# Designing a minibinder for a gamma-glutamylcyclotransferase family protein

Our target is a gamma-glutamylcyclotransferase family protein from Chromadorea.

Target sequence: MARCSETIETAMASKHLVFVYGTLKRNEPNHRVMANEIRGTASFEGTARMTQRYPLIVSTKFNIPFLLKDAGKGELVEGELYTVDDAKLLELDELENHPHFYVRHRETFDLLTDKNNDVVSGQTTAWVYQLPTWTEALLAEGTEPLKCYSSKGSHGREYVERWVCGS

Starting binder: MKNVRVRVLKIETSADLAFVEMEINGKEVGKFFPYPPGAPDASAAFGQKLRLFSFRSEEEKEEFVRQVVERVLEELQELRRQ

Folding the sequences together gives this model.
Amino acid sequence: MARCSETIETAMASKHLVFVYGTLKRNEPNHRVMANEIRGTASFEGTARMTQRYPLIVSTKFNIPFLLKDAGKGELVEGELYTVDDAKLLELDELENHPHFYVRHRETFDLLTDKNNDVVSGQTTAWVYQLPTWTEALLAEGTEPLKCYSSKGSHGREYVERWVCGS
Amino acid sequence: MKNVRVRVLKIETSADLAFVEMEINGKEVGKFFPYPPGAPDASAAFGQKLRLFSFRSEEEKEEFVRQVVERVLEELQELRRQ
């Protein structure tokens, strides 16, 4: 509703805050999606923690992190905040198959550190992609809920890369 | 318009995902799809994979995506039937 009537102001405010908790984080296997500027921009803003509990698990034989939209269960998940433009948001939607698999929602986050790694406080809202429905198999094959994902974390389930470059 | 040549090379399933390796007009592309398969548009977006291909119009791009998704869904539905 408001977006069409605010085109000029929205162009200056057509930046979106996105929270990432999995393979898109710095030093994780798919961070290049955030870092490359072929299809838009993403700027690291700092680290944050969700204010609502959700289960973050690593599951499937591909060892992919899933943040399940099951409020009140699991942990207060930690991750990273990025400011992205419209083009990058579209790229993320396509990567996550939004809204047909993961669905993004606005959630509230406690700020932990800023872009200079200085401790900060306060809250913000940001988009986060979560899996709204899942089969029992996903849970059965998954880890216990995690607070923070690492592809080389103690869960022993190293991310299985599925890229077929350029050919 | 010209038909899109899709050759499915390998499908790997696990829980709610299928990873589909395929050759589209001579280019190899791998992508995760929801599994079991759902509505066709659930698999419509290729994101950064579309940059591997050139289109003369938005209509040609949409038809390309439709043909690829249709073929992948056929393969996933056949796999599920087993």

Every complex here is a computed model, and every binding outcome is a prediction, not a measurement.

## The binder's loops and neighboring strands

We begin by changing the binder with A15G, and what follows is a large predicted loss of binding. The binder's A15 sits in a loop, resting against the target's A137 and L138. With glycine there, the binder cannot be placed reliably. Losing the methyl group probably removes a small hydrophobic contact and loosens the loop. The starting design remains the running best.

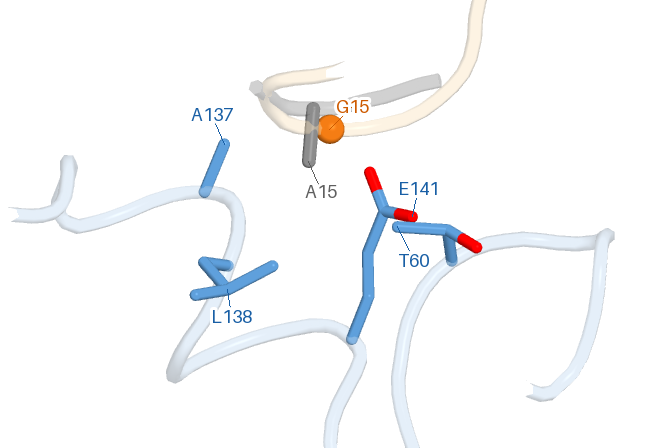
A15G beside target T60, A137, L138 and E141, with the old side chain gray, the new one orange and target residues blue. The close-ups each come from a single predicted structure, whose polar contacts are dashed; some don't hold up in repeat predictions, and the text doesn't count them.

P34R/A44V, compared with the running best, produces tighter predicted binding. In the binder's third strand, R34 keeps proline's contact with target F101 and adds a hydrogen bond to the backbone of target T133. In the fourth strand, where A44 has no lasting partner, V44 bonds through its backbone to target N97. The binder also shifts: its A15 backbone gains a hydrogen bond to target E141, while its D41 leaves target H100. Either substitution could be responsible, and we carry both forward.

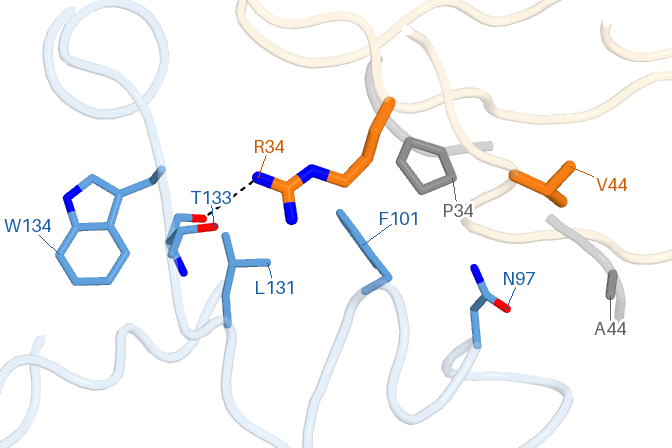
P34R/A44V with target N97, F101 and T133.

D16E/E28G/R34K is predicted to be a wash. The binder's E16 preserves aspartate's hydrogen bonds to target T135 and touches target L138. G28, replacing an unengaged third-strand glutamate, just grazes target C165 and G166. The binder's K34 stays against target F101 but loses the bond to T133, and its E12 loses a contact with target K61. Small gains and losses may cancel, and the running best stands.

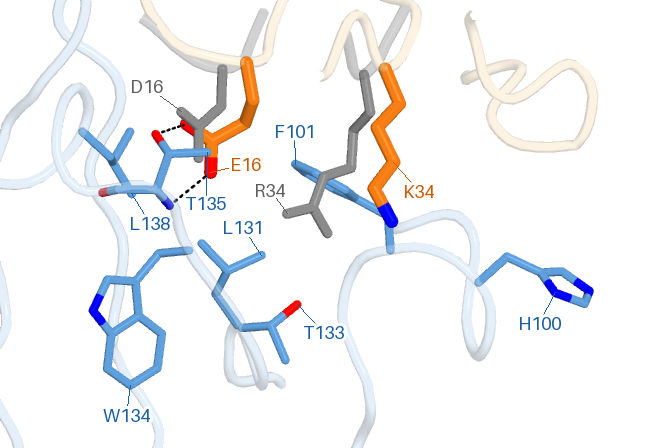
D16E and R34K with target F101, T133, T135 and L138.

Next the binder takes Q48L, and what follows is enhanced binding in the model. Neither glutamine nor leucine at this loop position holds on to the target, so the contacts do not explain the gain. L48 joins the running best.

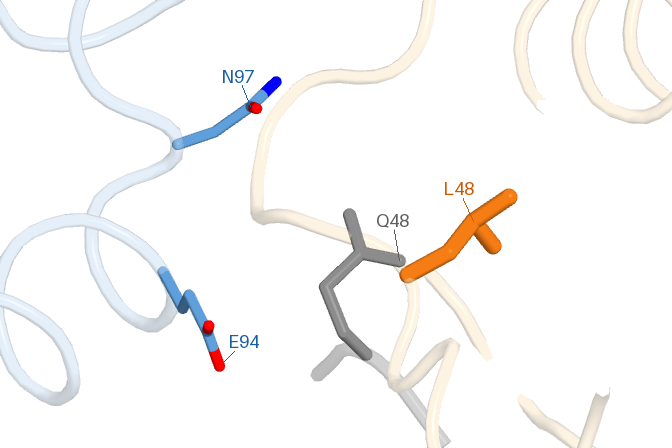
Q48L with target E94 and N97.

K10R/Q77E, set against that new running best, gives much looser predicted binding. Binder position 10 lies in the first strand and position 77 in the helix, and neither engages the target before or after. The contacts offer no reason for the drop, and we leave the pair behind.

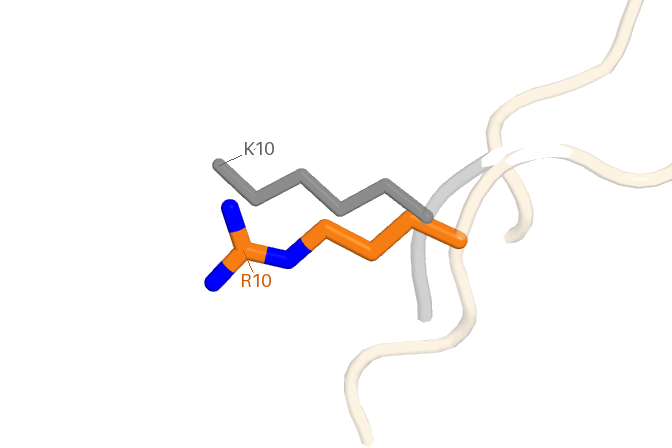
K10R, with no target residue near enough to draw.

## The sheet facing target F62, F101 and R162

For F32Y/A45M, the forecast is impaired binding. The binder's F32 lies against target F62, I64, R162 and C165, and tyrosine keeps all but C165. The binder's A45 touches target F101 and makes a backbone hydrogen bond to target N97, whereas methionine does neither. A longer side chain may keep the fourth strand from approaching closely, though we cannot separate the two effects. Neither substitution is kept.

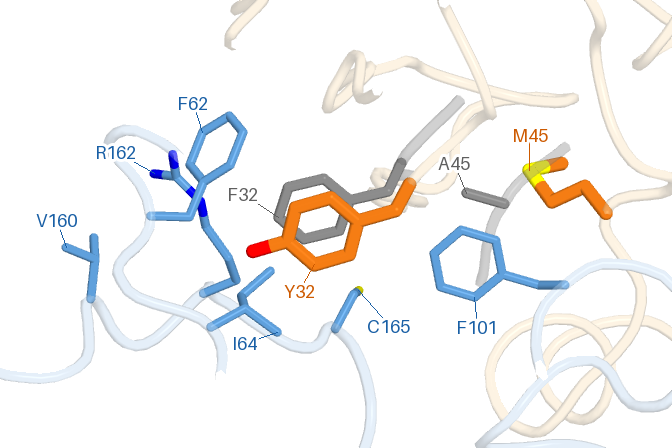
F32Y/A45M with target F62, I64, F101, R162 and C165.

Now the binder is changed by E12W/G30F/A45F, and predicted binding falls sharply. In the running best, E12 lies against target F62 and forms a salt bridge with target R162, which tryptophan cannot do. Large rings also replace the binder's G30, which skims target C165, and its A45, beside target F101. No dependable complex emerges, perhaps through lost charge pairing, crowding or both. We set this candidate aside.

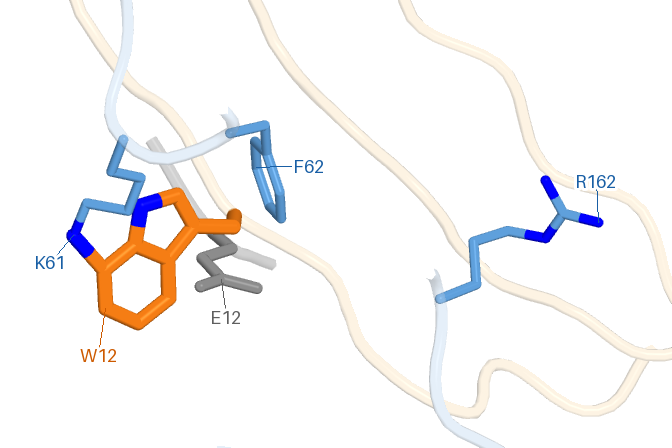
E12W with target K61, F62 and R162.

E12T/D16S/L17S yields far looser predicted binding than the running best, with no convincing placement on the target. All three side chains become smaller. Threonine cannot supply the salt bridge to target R162, and serine may not reproduce aspartate's hydrogen bonds to target T135. The binder's second strand also loses the leucine that covers target T60, F62 and F101. Any of these could matter, and none is carried forward.

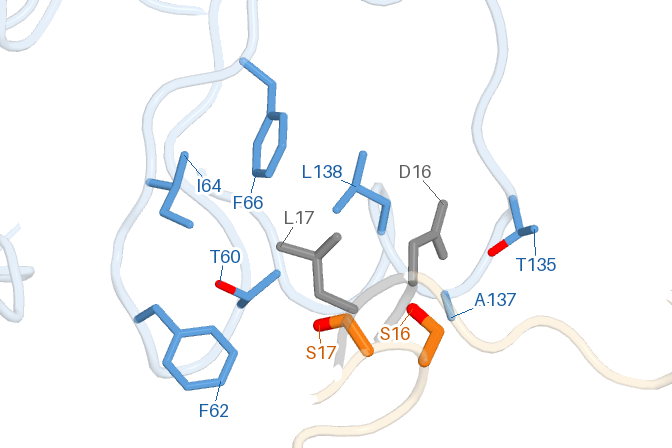
D16S and L17S, overlaid on the earlier design's pose, with target T60, F62, T135 and L138.

## The rim and the surfaces beyond it

Q77E on its own is a probable impairment, according to the model. This helix position stays out of contact, although the binder's R34 loses its hydrogen bond to target T133, for no evident reason. The drop is smaller than with K10R/Q77E, which suggests that K10R adds a cost in that pair. We retain Q77.

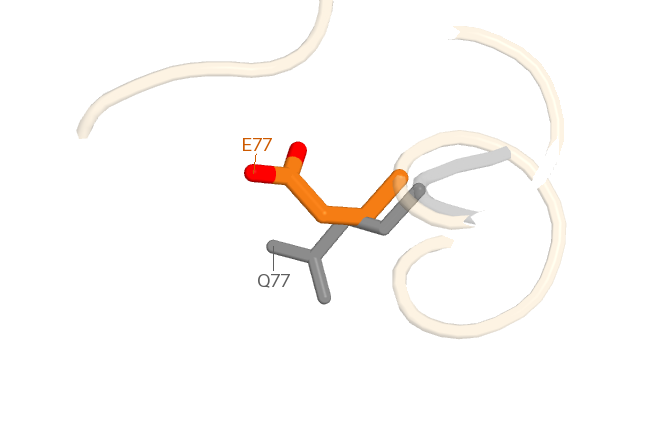
Q77E, with the old binder overlaid on the new pose and no target residue close enough to show.

The binder next receives A15N/G30F, and the result is a severe predicted impairment. The binder's A15 nestles among target A137, L138 and E141, where a larger, polar asparagine may fit poorly. Phenylalanine at binder position 30 could instead disturb the third strand near target C165. With no reliable complex to inspect, both remain guesses, and the running best is unchanged.

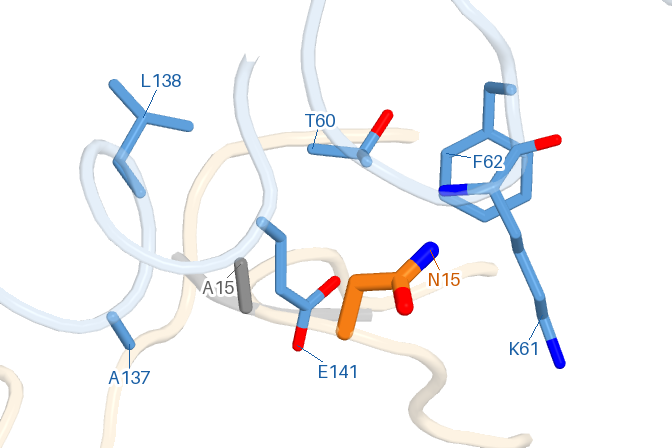
A15N, overlaid on the earlier design's pose, with target A137, L138 and E141.

E21R, compared with the running best, produces looser binding in the model. It reverses a charge on the binder's second strand, but neither residue makes a persistent target contact, so the cause is unclear. The candidate is dropped.

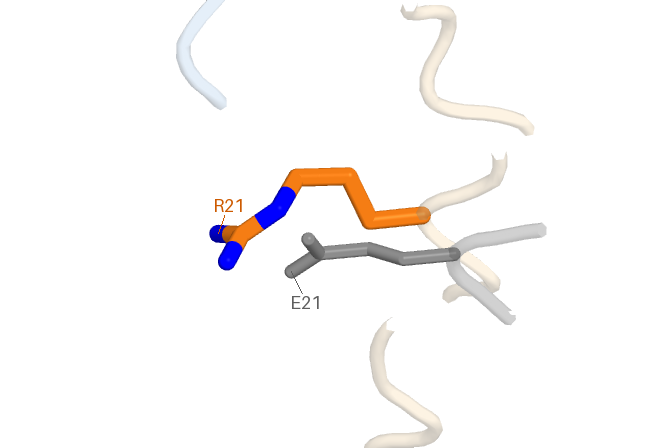
E21R, with no target residue within drawing distance.

## The aromatic center and its border

For E12W/A15L/L17F, the prediction is a major impairment. The binder gives up the glutamate that pairs with target R162, enlarges the alanine beside target A137 and L138, and puts a ring where leucine meets target F62 and F101. Its position on the target becomes uncertain. Extra hydrophobic bulk may simply not fit here, and we keep none of it.

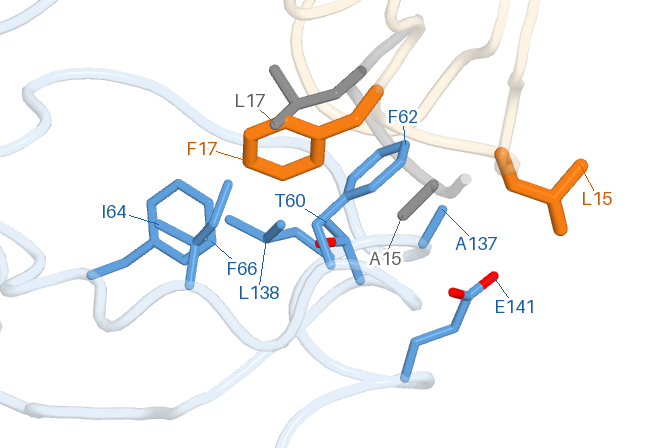
L17F and A15L, overlaid on the earlier design's pose, with target F62, F66, A137 and L138.

When the binder is changed by E12I/F19Y, what follows is a steep fall in predicted binding. Its E12 and F19 sit on neighboring strands, both against target F62 and R162. Isoleucine removes the negative charge, and tyrosine adds a hydroxyl that may be costly to bury. The model finds no trustworthy arrangement, and the running best holds.

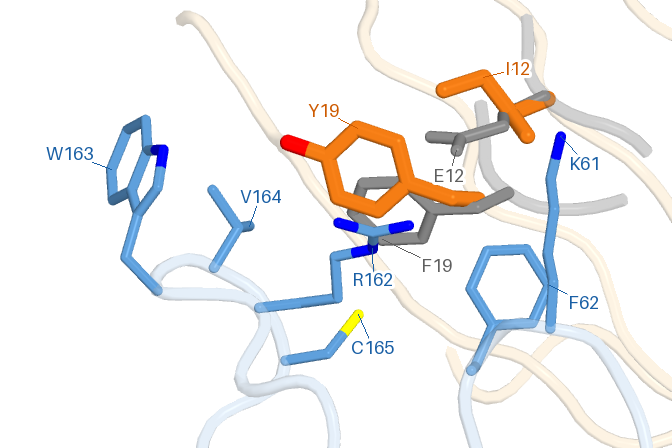
E12I/F19Y, overlaid on the earlier design's pose, with target K61, F62 and R162.

E12N/F19W/F46W gives much weaker predicted binding than the running best, again without a credible complex. Asparagine is polar but cannot form a salt bridge with target R162. The tryptophans enlarge two rings already in contact: the binder's F19, against target F62 and R162, and its fourth-strand F46, against target I64, F101 and Y102. Charge and shape could both contribute, and we discard the candidate.

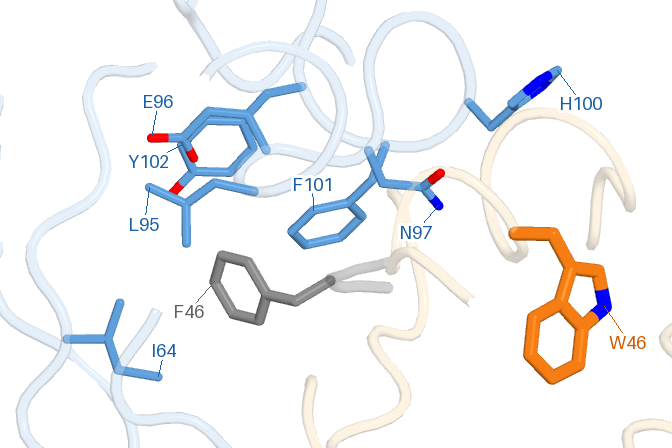
F46W, overlaid on the earlier design's pose, with target I64, F101 and Y102.

F19Y/A45M is forecast to impair binding heavily. Although the binder keeps E12, it has no well-defined placement. These substitutions alter the ring beside target F62 and R162 and the alanine beside target N97 and F101. A45M also appears in the milder F32Y/A45M loss, so the binder may tolerate a hydroxyl less well at position 19 than at 32. Neither change is adopted.

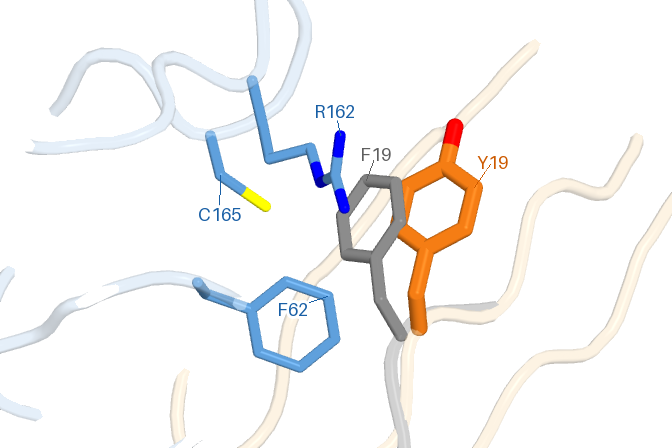
F19Y, overlaid on the earlier design's pose, with target F62, R162 and C165.

The binder is changed by E21R/K31V/D41T, and what follows is enhanced predicted binding. Where E21 has no regular partner, the binder's R21 now rests on target V164, as does its unchanged E28. Meanwhile its F46 loses contact with target Y102. Binder positions 31, in the third strand, and 41, in a loop, have no stable target contact before or after. Because E21R alone does worse, the gain seems to depend on one or both companions, perhaps through valine's preference for strands. All three are carried forward.

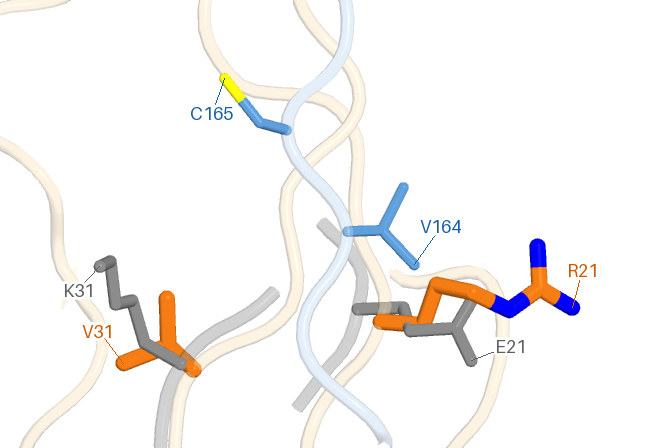
E21R and K31V with target V164 and C165.

## The interface as a whole

The best design overall carries E21R/K31V/P34R/D41T/A44V/Q48L. It is predicted to bind far better than the start, and its interface is modeled with confidence.

Final binder: MKNVRVRVLKIETSADLAFVRMEINGKEVGVFFRYPPGAPTASVAFGLKLRLFSFRSEEEKEEFVRQVVERVLEELQELRRQ

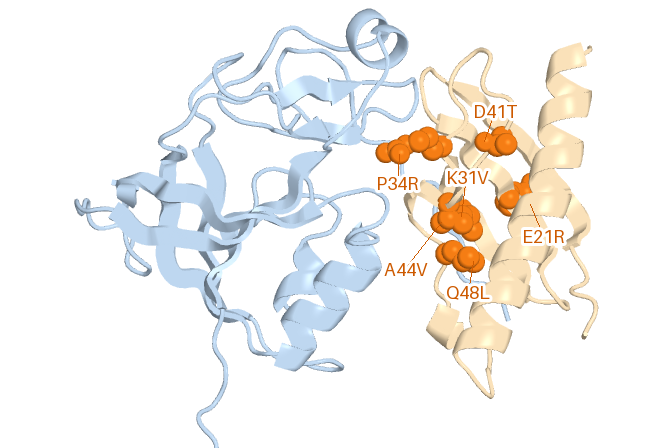
The whole final complex, with the target pale blue, the binder pale orange and side chains that differ from the start as orange spheres.

So what does this target want? The predictions favor a hydrophobic sheet face, with the binder's L17, F19, F32 and F46 covering target F62, I64 and F101. Beside it, they favor glutamate at binder position 12, which in the final model pairs with target K61 and R162. The binder's S14 and D16 supply hydrogen bonds around target K61 and T135, and glutamate appears tolerable at position 16.

Alanine is favored at binder positions 15 and 45, plausibly letting the loop settle against target A137 and L138 and the backbone of residues 44 and 45 reach target N97. At the edges, the binder's R34 and V44 are favored as a pair, R21 in the company of V31 and T41, and L48 for reasons the contacts do not reveal.

The predictions argue against glycine at binder position 15 and glutamate at 77. They also disfavor combinations that remove the charge at 12, replace L17 or F19, or add bulk at 15, 30 or 45, although those warnings come from grouped substitutions and cannot be pinned on any single one.